The target, a DUF7344 domain-containing protein from Halomicroarcula laminariae, had the sequence: MTDQAIGYGPLFSVLAHPRRRALVVLLAIAPEGSLDLATAAHVLAVLEDGSGVSTKQVRNVRTSLKRSHQAPLQTADIVEYGTSRLERGPRFGAAVRAIAHAAEKPQTQQ

The starting binder, a nanobody (VHH), had the sequence: QVQLVESGGGLVQAGGSLRLSCAASGSTLSSYITGWYRQAPGKQRELVAAIIGGVPIAYADSVKGRFTLSRDNAKNTVYLQMNSLKPEDTAVYYCNVVSDSEYWGQGTQVTVSS

Backbone model:
Amino acid sequence: MTDQAIGYGPLFSVLAHPRRRALVVLLAIAPEGSLDLATAAHVLAVLEDGSGVSTKQVRNVRTSLKRSHQAPLQTADIVEYGTSRLERGPRFGAAVRAIAHAAEKPQTQQ
Amino acid sequence: QVQLVESGGGLVQAGGSLRLSCAASGSTLSSYITGWYRQAPGKQRELVAAIIGGVPIAYADSVKGRFTLSRDNAKNTVYLQMNSLKPEDTAVYYCNVVSDSEYWGQGTQVTVSS
């Protein structure tokens, strides 16, 4: 059994949370591969609850990004947390591949 | 060693349509987040649309309802169908893929005249 095979198991567990998957996608499309934490929280709140999100909803997401999601994402090497910015971690690519595989659906042939 | 080749750009009158293609070689697009970005002179590069696993996941507000992303897995190609084009859509359009590494195409010019 290789580290890659074992790595997908823990990676899949960490990525079971939809907010963590959404954050990976945001970091993939973010300029220079990094994202301001406050901005990430706002975008995630909108994705989850719509464009009319309250300031409280955004604050709750921001707090959870630091208190609930930081340790799992950093320990799995998916996301690196800086002082105010999120960066792609060493296993960011594996996370993208896992999400892409899970999101795969049959294309309708024309 | 992933290569991306954009094509389909050109000169078109306002209200017209163009279809951009991003053909990938060296790896399958099914393992990537693929995005279309654009950069007008003197402006920052901006996301236009993005797709993961065959599912479009983002469109810029300025292009919603006019632009449509799709993927043809057999051809390892992502398409951006651009309808109802406006002069404000004039830019160089770039294809980008992200996973372990990030790769960019060379860009294709889209010019929309009034």

The site comprised two helical stretches of the target, Val25 to Ile29 and Phe92 to Glu104, together with Arg88 on a strand. Besides its three complementarity-determining regions (CDRs), the starting binder used its framework: Tyr37 hydrogen-bonded to the backbone of target Ile29, Leu47 rested against that residue, and Arg71 formed a salt bridge with target Glu104. Numbering ran sequentially along each chain and followed no antibody scheme.

All structures and effects on binding described here were predicted by a model, and none was measured at the bench. Each variant was built on and compared with the reference, the best design up to that point.

## Variant 1: CDR3 acids

The substitutions p.Asp100Glu and p.Glu102Asp altered binder residues that formed salt bridges with target Arg97 and Arg88, respectively. Together they were expected to hurt binding greatly. Both bridges survived, but binder Ser31 lost its packing against target Arg97, as did binder Ser99 against target Val96. Keeping the charges paired at different side-chain lengths may have displaced nearby residues.

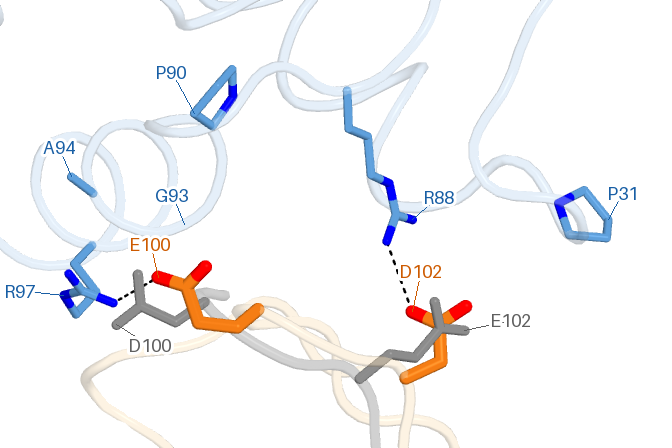
Substitutions p.Asp100Glu and p.Glu102Asp near target Arg88 and Arg97, with old side chains gray, new ones orange and target residues blue. Throughout, dashed lines are the polar contacts of just the one model drawn; a bond that most other predictions lack is treated as absent in the text.

## Variant 2: positions 33 and 54

Binder Ile33 lay against target Val25, Ala28 and Val96, while Gly54 grazed target Glu104. Introducing p.Ile33Leu and p.Gly54Asp was expected to hurt severely. No reliable pose emerged, so contacts offered no explanation, although altered branching and repulsion from Glu104 were both plausible.

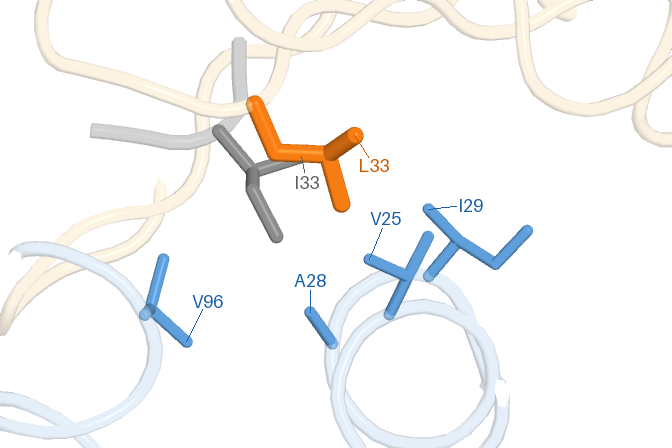
Substitution p.Ile33Leu among target Val25, Ala28, Ile29 and Val96.

## Variant 3: positions 33 and 99

Here p.Ile33Val shortened the same isoleucine, and p.Ser99Gly removed a side chain that rested on target Val96. The pair was expected to help, and the variant became the reference. Binder Val33 packed only against target Ala28, and Gly99 lightly touched target Phe92, Gly93 and Val96. Less bulk may have let the binder settle more comfortably against the helices.

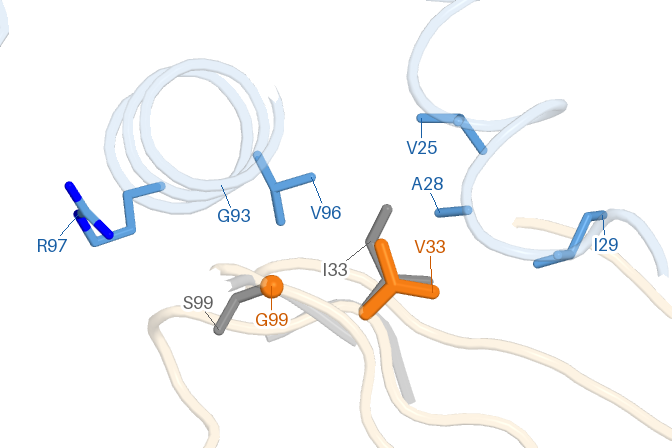
Substitutions p.Ile33Val and p.Ser99Gly beside target Ala28, Gly93 and Val96.

## Variant 4: positions 55 and 101

The substitution p.Val55Ile extended a residue that scarcely reached target Ala103, while p.Ser101Gly changed one without a lasting target contact. This combination was expected to help, and both were carried forward. Binder Ile55 now packed against Ala103, whereas Gly101 still lacked a steady partner. The added hydrophobic contact was a likely contributor, though it was not tested alone.

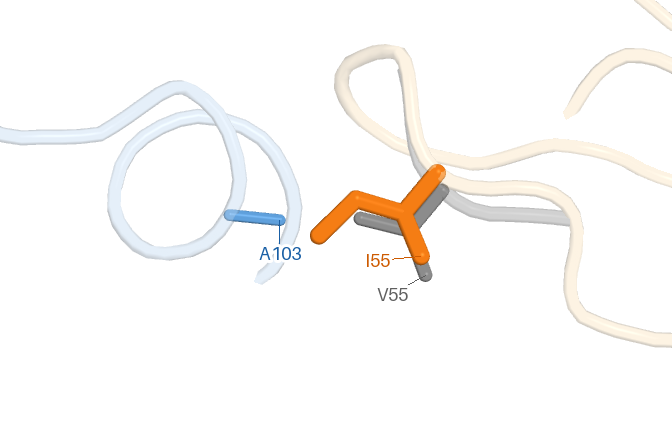
Substitution p.Val55Ile next to target Ala103.

## Variant 5: positions 31 and 103

In the reference, binder Ser31 lay against target Arg97 and hydrogen-bonded to target His101; binder Tyr103 had no stable target contact. The pairing of p.Ser31Asp with p.Tyr103Phe was expected to help, giving a new reference. Asp31 retained both interactions, and Phe103 gained none. A carboxylate near the positive Arg97 may have been favorable, but the unchanged contacts did not establish why.

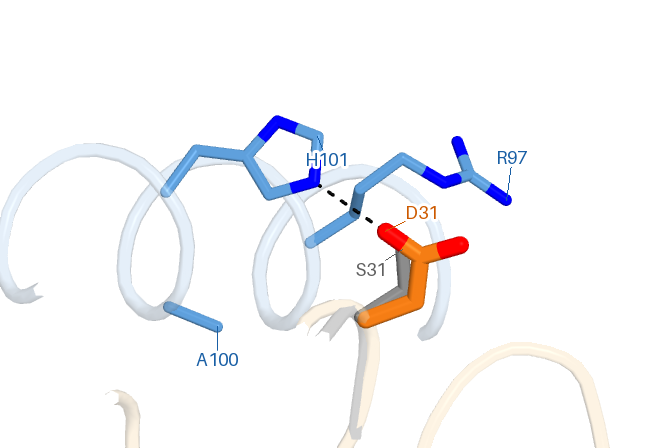
Substitution p.Ser31Asp with target Arg97, Ala100 and His101.

## Variant 6: positions 30 and 53

Before p.Ser30Gln and p.Gly53Tyr, both binder residues skimmed target Ala100 and Glu104, with Ser30 also near target His101 and Gly53 near target Ala103. The substitutions were expected to hurt considerably. Gln30 kept only a faint contact with Ala100, Tyr53 pressed against Ala100 and Glu104, and binder Arg71 lost its salt bridge. The ring probably intruded on that charge pair.

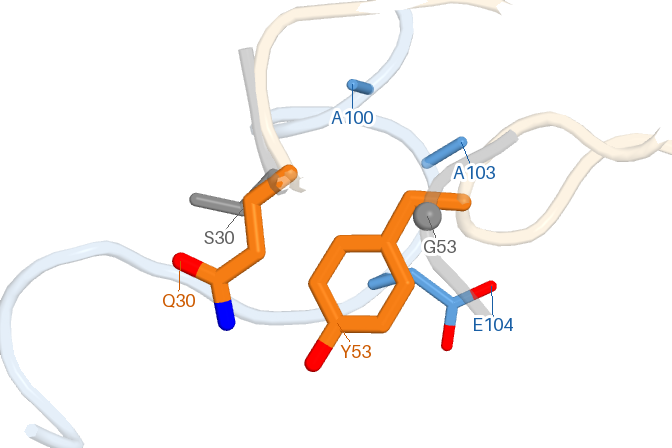
Substitutions p.Gly53Tyr and p.Ser30Gln near target Ala100, Ala103 and Glu104.

## Variant 7: positions 31 and 53

The substitution p.Asp31Gly removed the side chain contacting target Arg97 and His101, and p.Gly53Trp replaced the glycine bordering target Ala100, Ala103 and Glu104. These changes were expected to hurt badly. The binder could not be placed with confidence, perhaps because tryptophan had no room beside the helix.

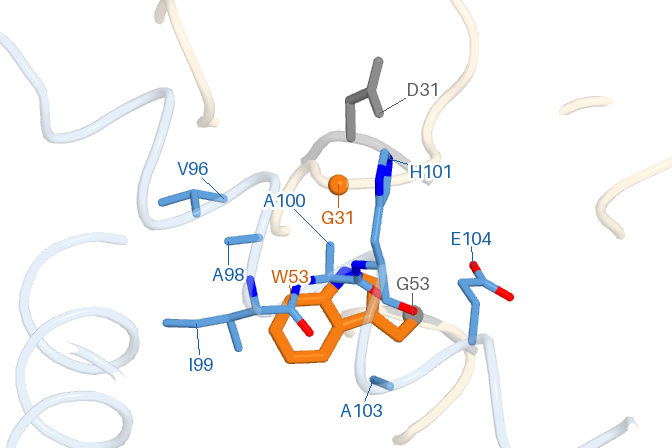
Substitutions p.Gly53Trp and p.Asp31Gly laid onto the reference pose, near target Ala100, His101 and Glu104.

## Variant 8: positions 98 and 102

Binder Val98 packed against target Ala28 and Arg88, and binder Glu102 paired with the same arginine. Combining p.Val98Ile with p.Glu102Asp was expected to hurt greatly. All these contacts persisted, leaving the result unexplained. Because variant 1 shared the shorter acid, the reach of glutamate may have mattered.

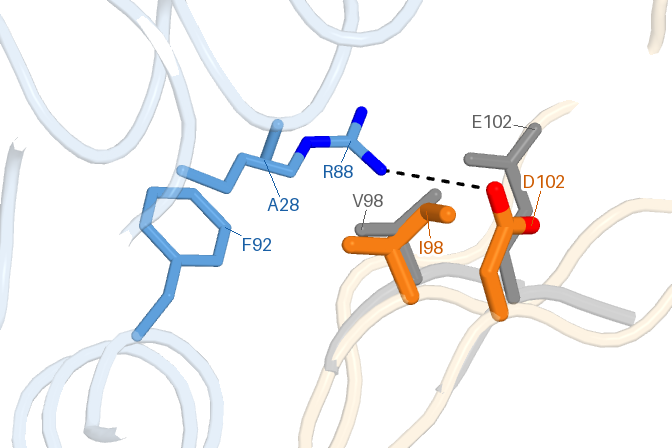
Substitutions p.Val98Ile and p.Glu102Asp beside target Ala28, Arg88 and Phe92.

## Variant 9: positions 32 and 55

The substitution p.Tyr32Trp enlarged a residue that brushed target Val96 and Ala100, while p.Ile55Leu reshaped the one resting on target Ala103. The two were expected to hurt. Binder Trp32 and Leu55 made the same contacts as their predecessors, so no clear cause was apparent.

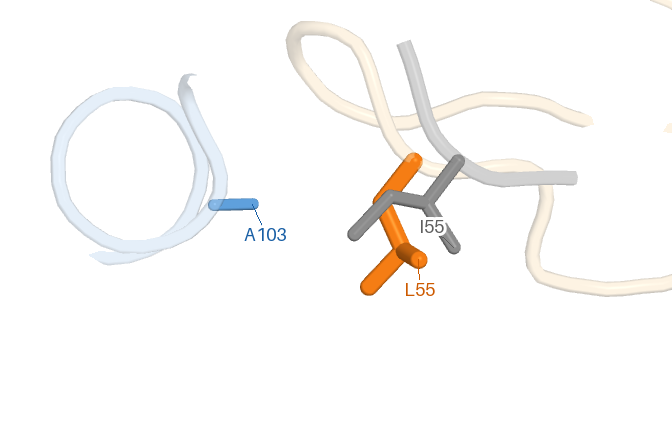
Substitution p.Ile55Leu next to target Ala103.

## Variant 10: positions 31 and 33

Binder Asp31 engaged target Arg97 and His101, and Val33 sat against target Ala28. Replacing them through p.Asp31Trp and p.Val33Glu was expected to hurt severely. The model found no dependable arrangement for the complex. Burying a charge in a hydrophobic patch was one possible cost, and the bulk of tryptophan another.

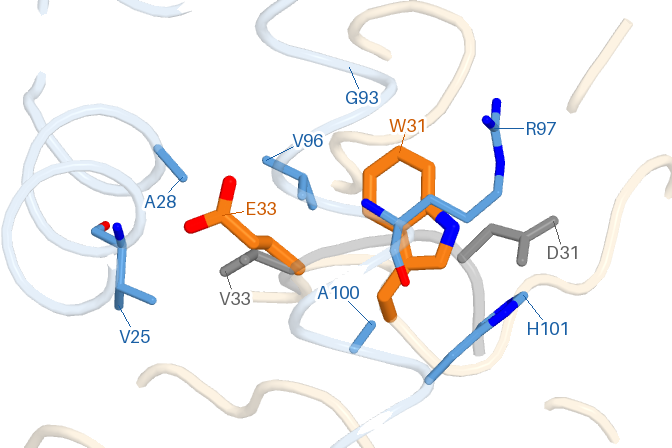
Substitutions p.Val33Glu and p.Asp31Trp overlaid on the reference pose, with target Ala28, Arg97 and His101.

## Variant 11: positions 52 and 53

The substitutions p.Ile52Phe and p.Gly53Val enlarged a residue packed against target Ile99 and Ala100 and the adjacent glycine at the helix surface. They were expected to hurt. Phe52 additionally reached target Val25 and Val96, and Val53 packed against target Ala100 and Ala103. However, binder Asp31 lost its packing on target Arg97 and approached the like-charged target Glu104, binder Ile55 left Ala103, and the Arg71 bridge broke. The extra bulk apparently gained local contacts by shifting the rest of the interface.

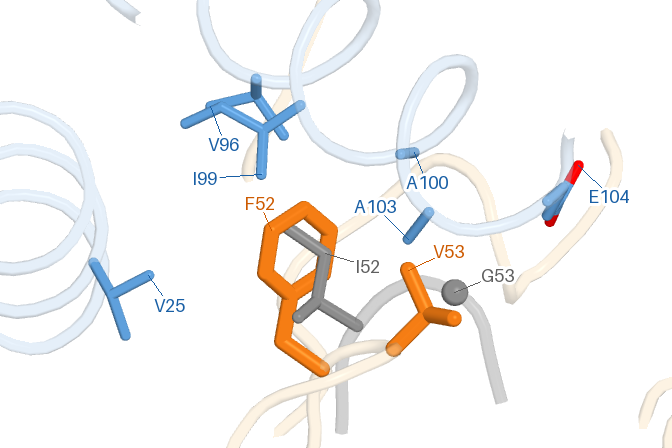
Substitutions p.Ile52Phe and p.Gly53Val among target Val25, Val96, Ile99, Ala100 and Ala103.

## Variant 12: the same CDR2 pair

Next, p.Ile52Val trimmed the side chain touching target Ile99 and Ala100, while p.Gly53Arg replaced the glycine grazing target Glu104. This was expected to hurt substantially, and the pose was left uncertain. Any attraction between arginine and Glu104 may have been outweighed by crowding or reduced packing.

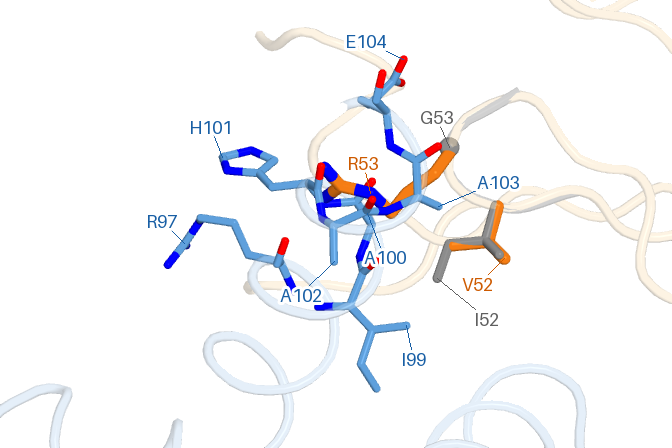
Substitutions p.Ile52Val and p.Gly53Arg placed on the reference pose, beside target Ile99, Ala100 and Glu104.

## Variant 13: positions 33 and 53

Binder Val33 contacted target Ala28, and Gly53 lay just within reach of target Ala100, Ala103 and Glu104. Together, p.Val33Asn and p.Gly53Phe were expected to hurt greatly. No trustworthy pose was obtained; a polar amide in nonpolar surroundings and a crowded ring were both possible causes.

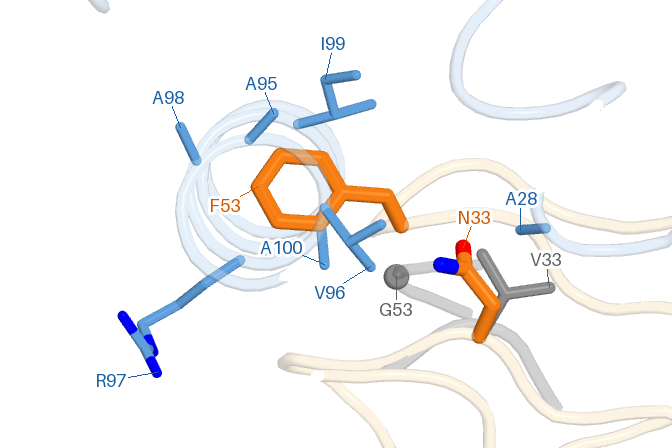
Substitutions p.Val33Asn and p.Gly53Phe superimposed on the reference pose, near target Ala28, Val96 and Ala100.

## Variant 14: positions 31 and 99

The substitution p.Asp31Gly removed the partner of target Arg97 and His101, and p.Gly99Ala added a methyl group where the binder skimmed target Phe92, Gly93 and Val96. The combination was expected to hurt. Gly31 only brushed target Val96, Arg97 and Ala100, while Ala99 packed against Val96. The lost hydrogen bond may have contributed, as may refilling the space cleared in variant 3.

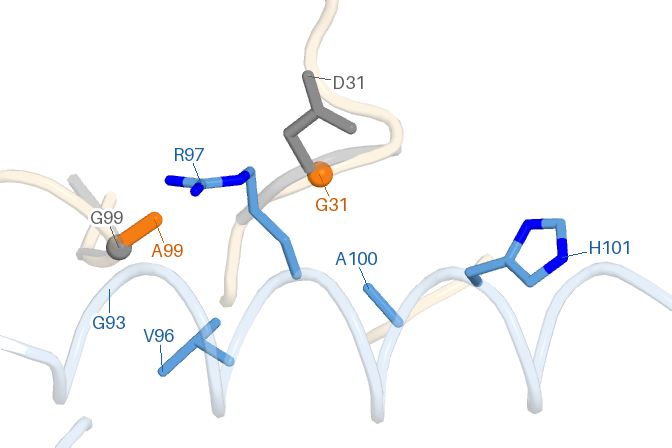
Substitutions p.Asp31Gly and p.Gly99Ala with target Val96, Arg97 and His101.

## Variant 15: positions 30 and 54

Binder Ser30 and Gly54 both grazed target Glu104, the serine also reaching target Ala100 and His101. Introducing p.Ser30Pro and p.Gly54Lys was expected to hurt. Pro30 packed against Glu104, but Lys54 touched it and target Ala103 only lightly, without a salt bridge. Both substitutions restricted backbone freedom, which may have strained the loops.

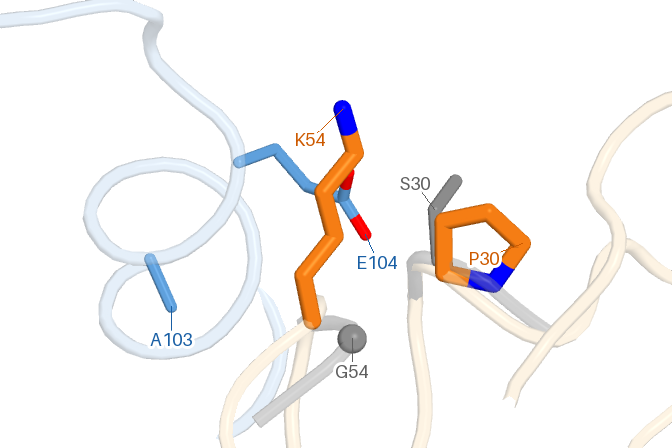
Substitutions p.Ser30Pro and p.Gly54Lys near target Ala103 and Glu104.

## Variant 16: positions 54 and 102

With p.Gly54Tyr and p.Glu102Trp, aromatic residues replaced the glycine beside target Glu104 and the acid paired with target Arg88. They were expected to hurt severely. Tyr54 lay against Glu104 and Trp102 against Arg88, while binder Tyr37 and Val98 gained contacts with target Pro31 and Phe92, respectively. This packing probably could not compensate for the lost salt bridge.

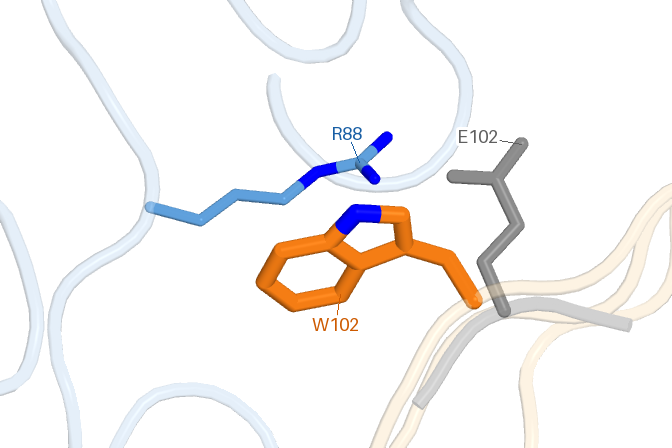
Substitution p.Glu102Trp beside target Arg88.

## The final design and the target's preferences

Variant 5 was the best design overall. It carried p.Ser31Asp, p.Ile33Val, p.Val55Ile, p.Ser99Gly, p.Ser101Gly and p.Tyr103Phe, which together were expected to help greatly relative to the start, and its interface was predicted with confidence.

Its sequence was: QVQLVESGGGLVQAGGSLRLSCAASGSTLSDYVTGWYRQAPGKQRELVAAIIGGIPIAYADSVKGRFTLSRDNAKNTVYLQMNSLKPEDTAVYYCNVVGDGEFWGQGTQVTVSS

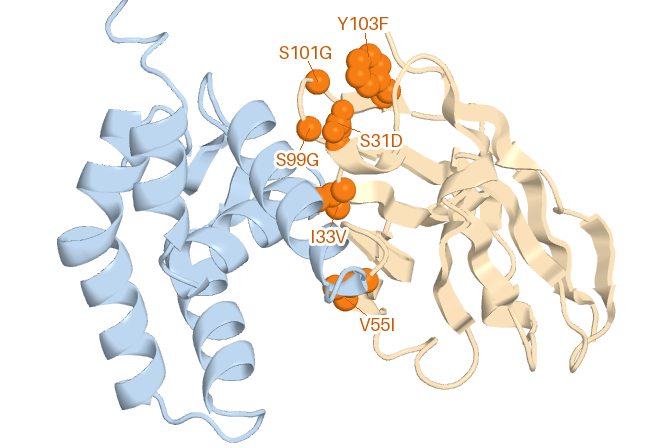
The final complex, with the target pale blue, the binder pale orange and side chains differing from the start as orange spheres.

Because substitutions always came in pairs, preferences at single positions remained inferences. The predictions favored moderately sized aliphatic side chains against the target's hydrophobic surface: binder Val33 and Val98 on target Ala28, Ile52 on target Ile99 and Ala100, Ile55 on target Ala103, and Ile57 on target Val25. Polar partners completed the interface, with binder Asp31 at target Arg97 and His101, Glu102 at target Arg88, and Arg71 at target Glu104. Binder Tyr37 and Leu47 held target Ile29, although they, like Ile57 and Arg71, were never varied.

The predictions also favored glycine at binder positions 53, 54 and 99, close to the target helix. They disfavored variants with leucine or a polar residue at 33, a shortened or missing acid at 102, or added aromatic bulk at the interface. Designs that preserved the existing packing and charge pairs with compact side chains were predicted to bind better than those that added contacts through large ones.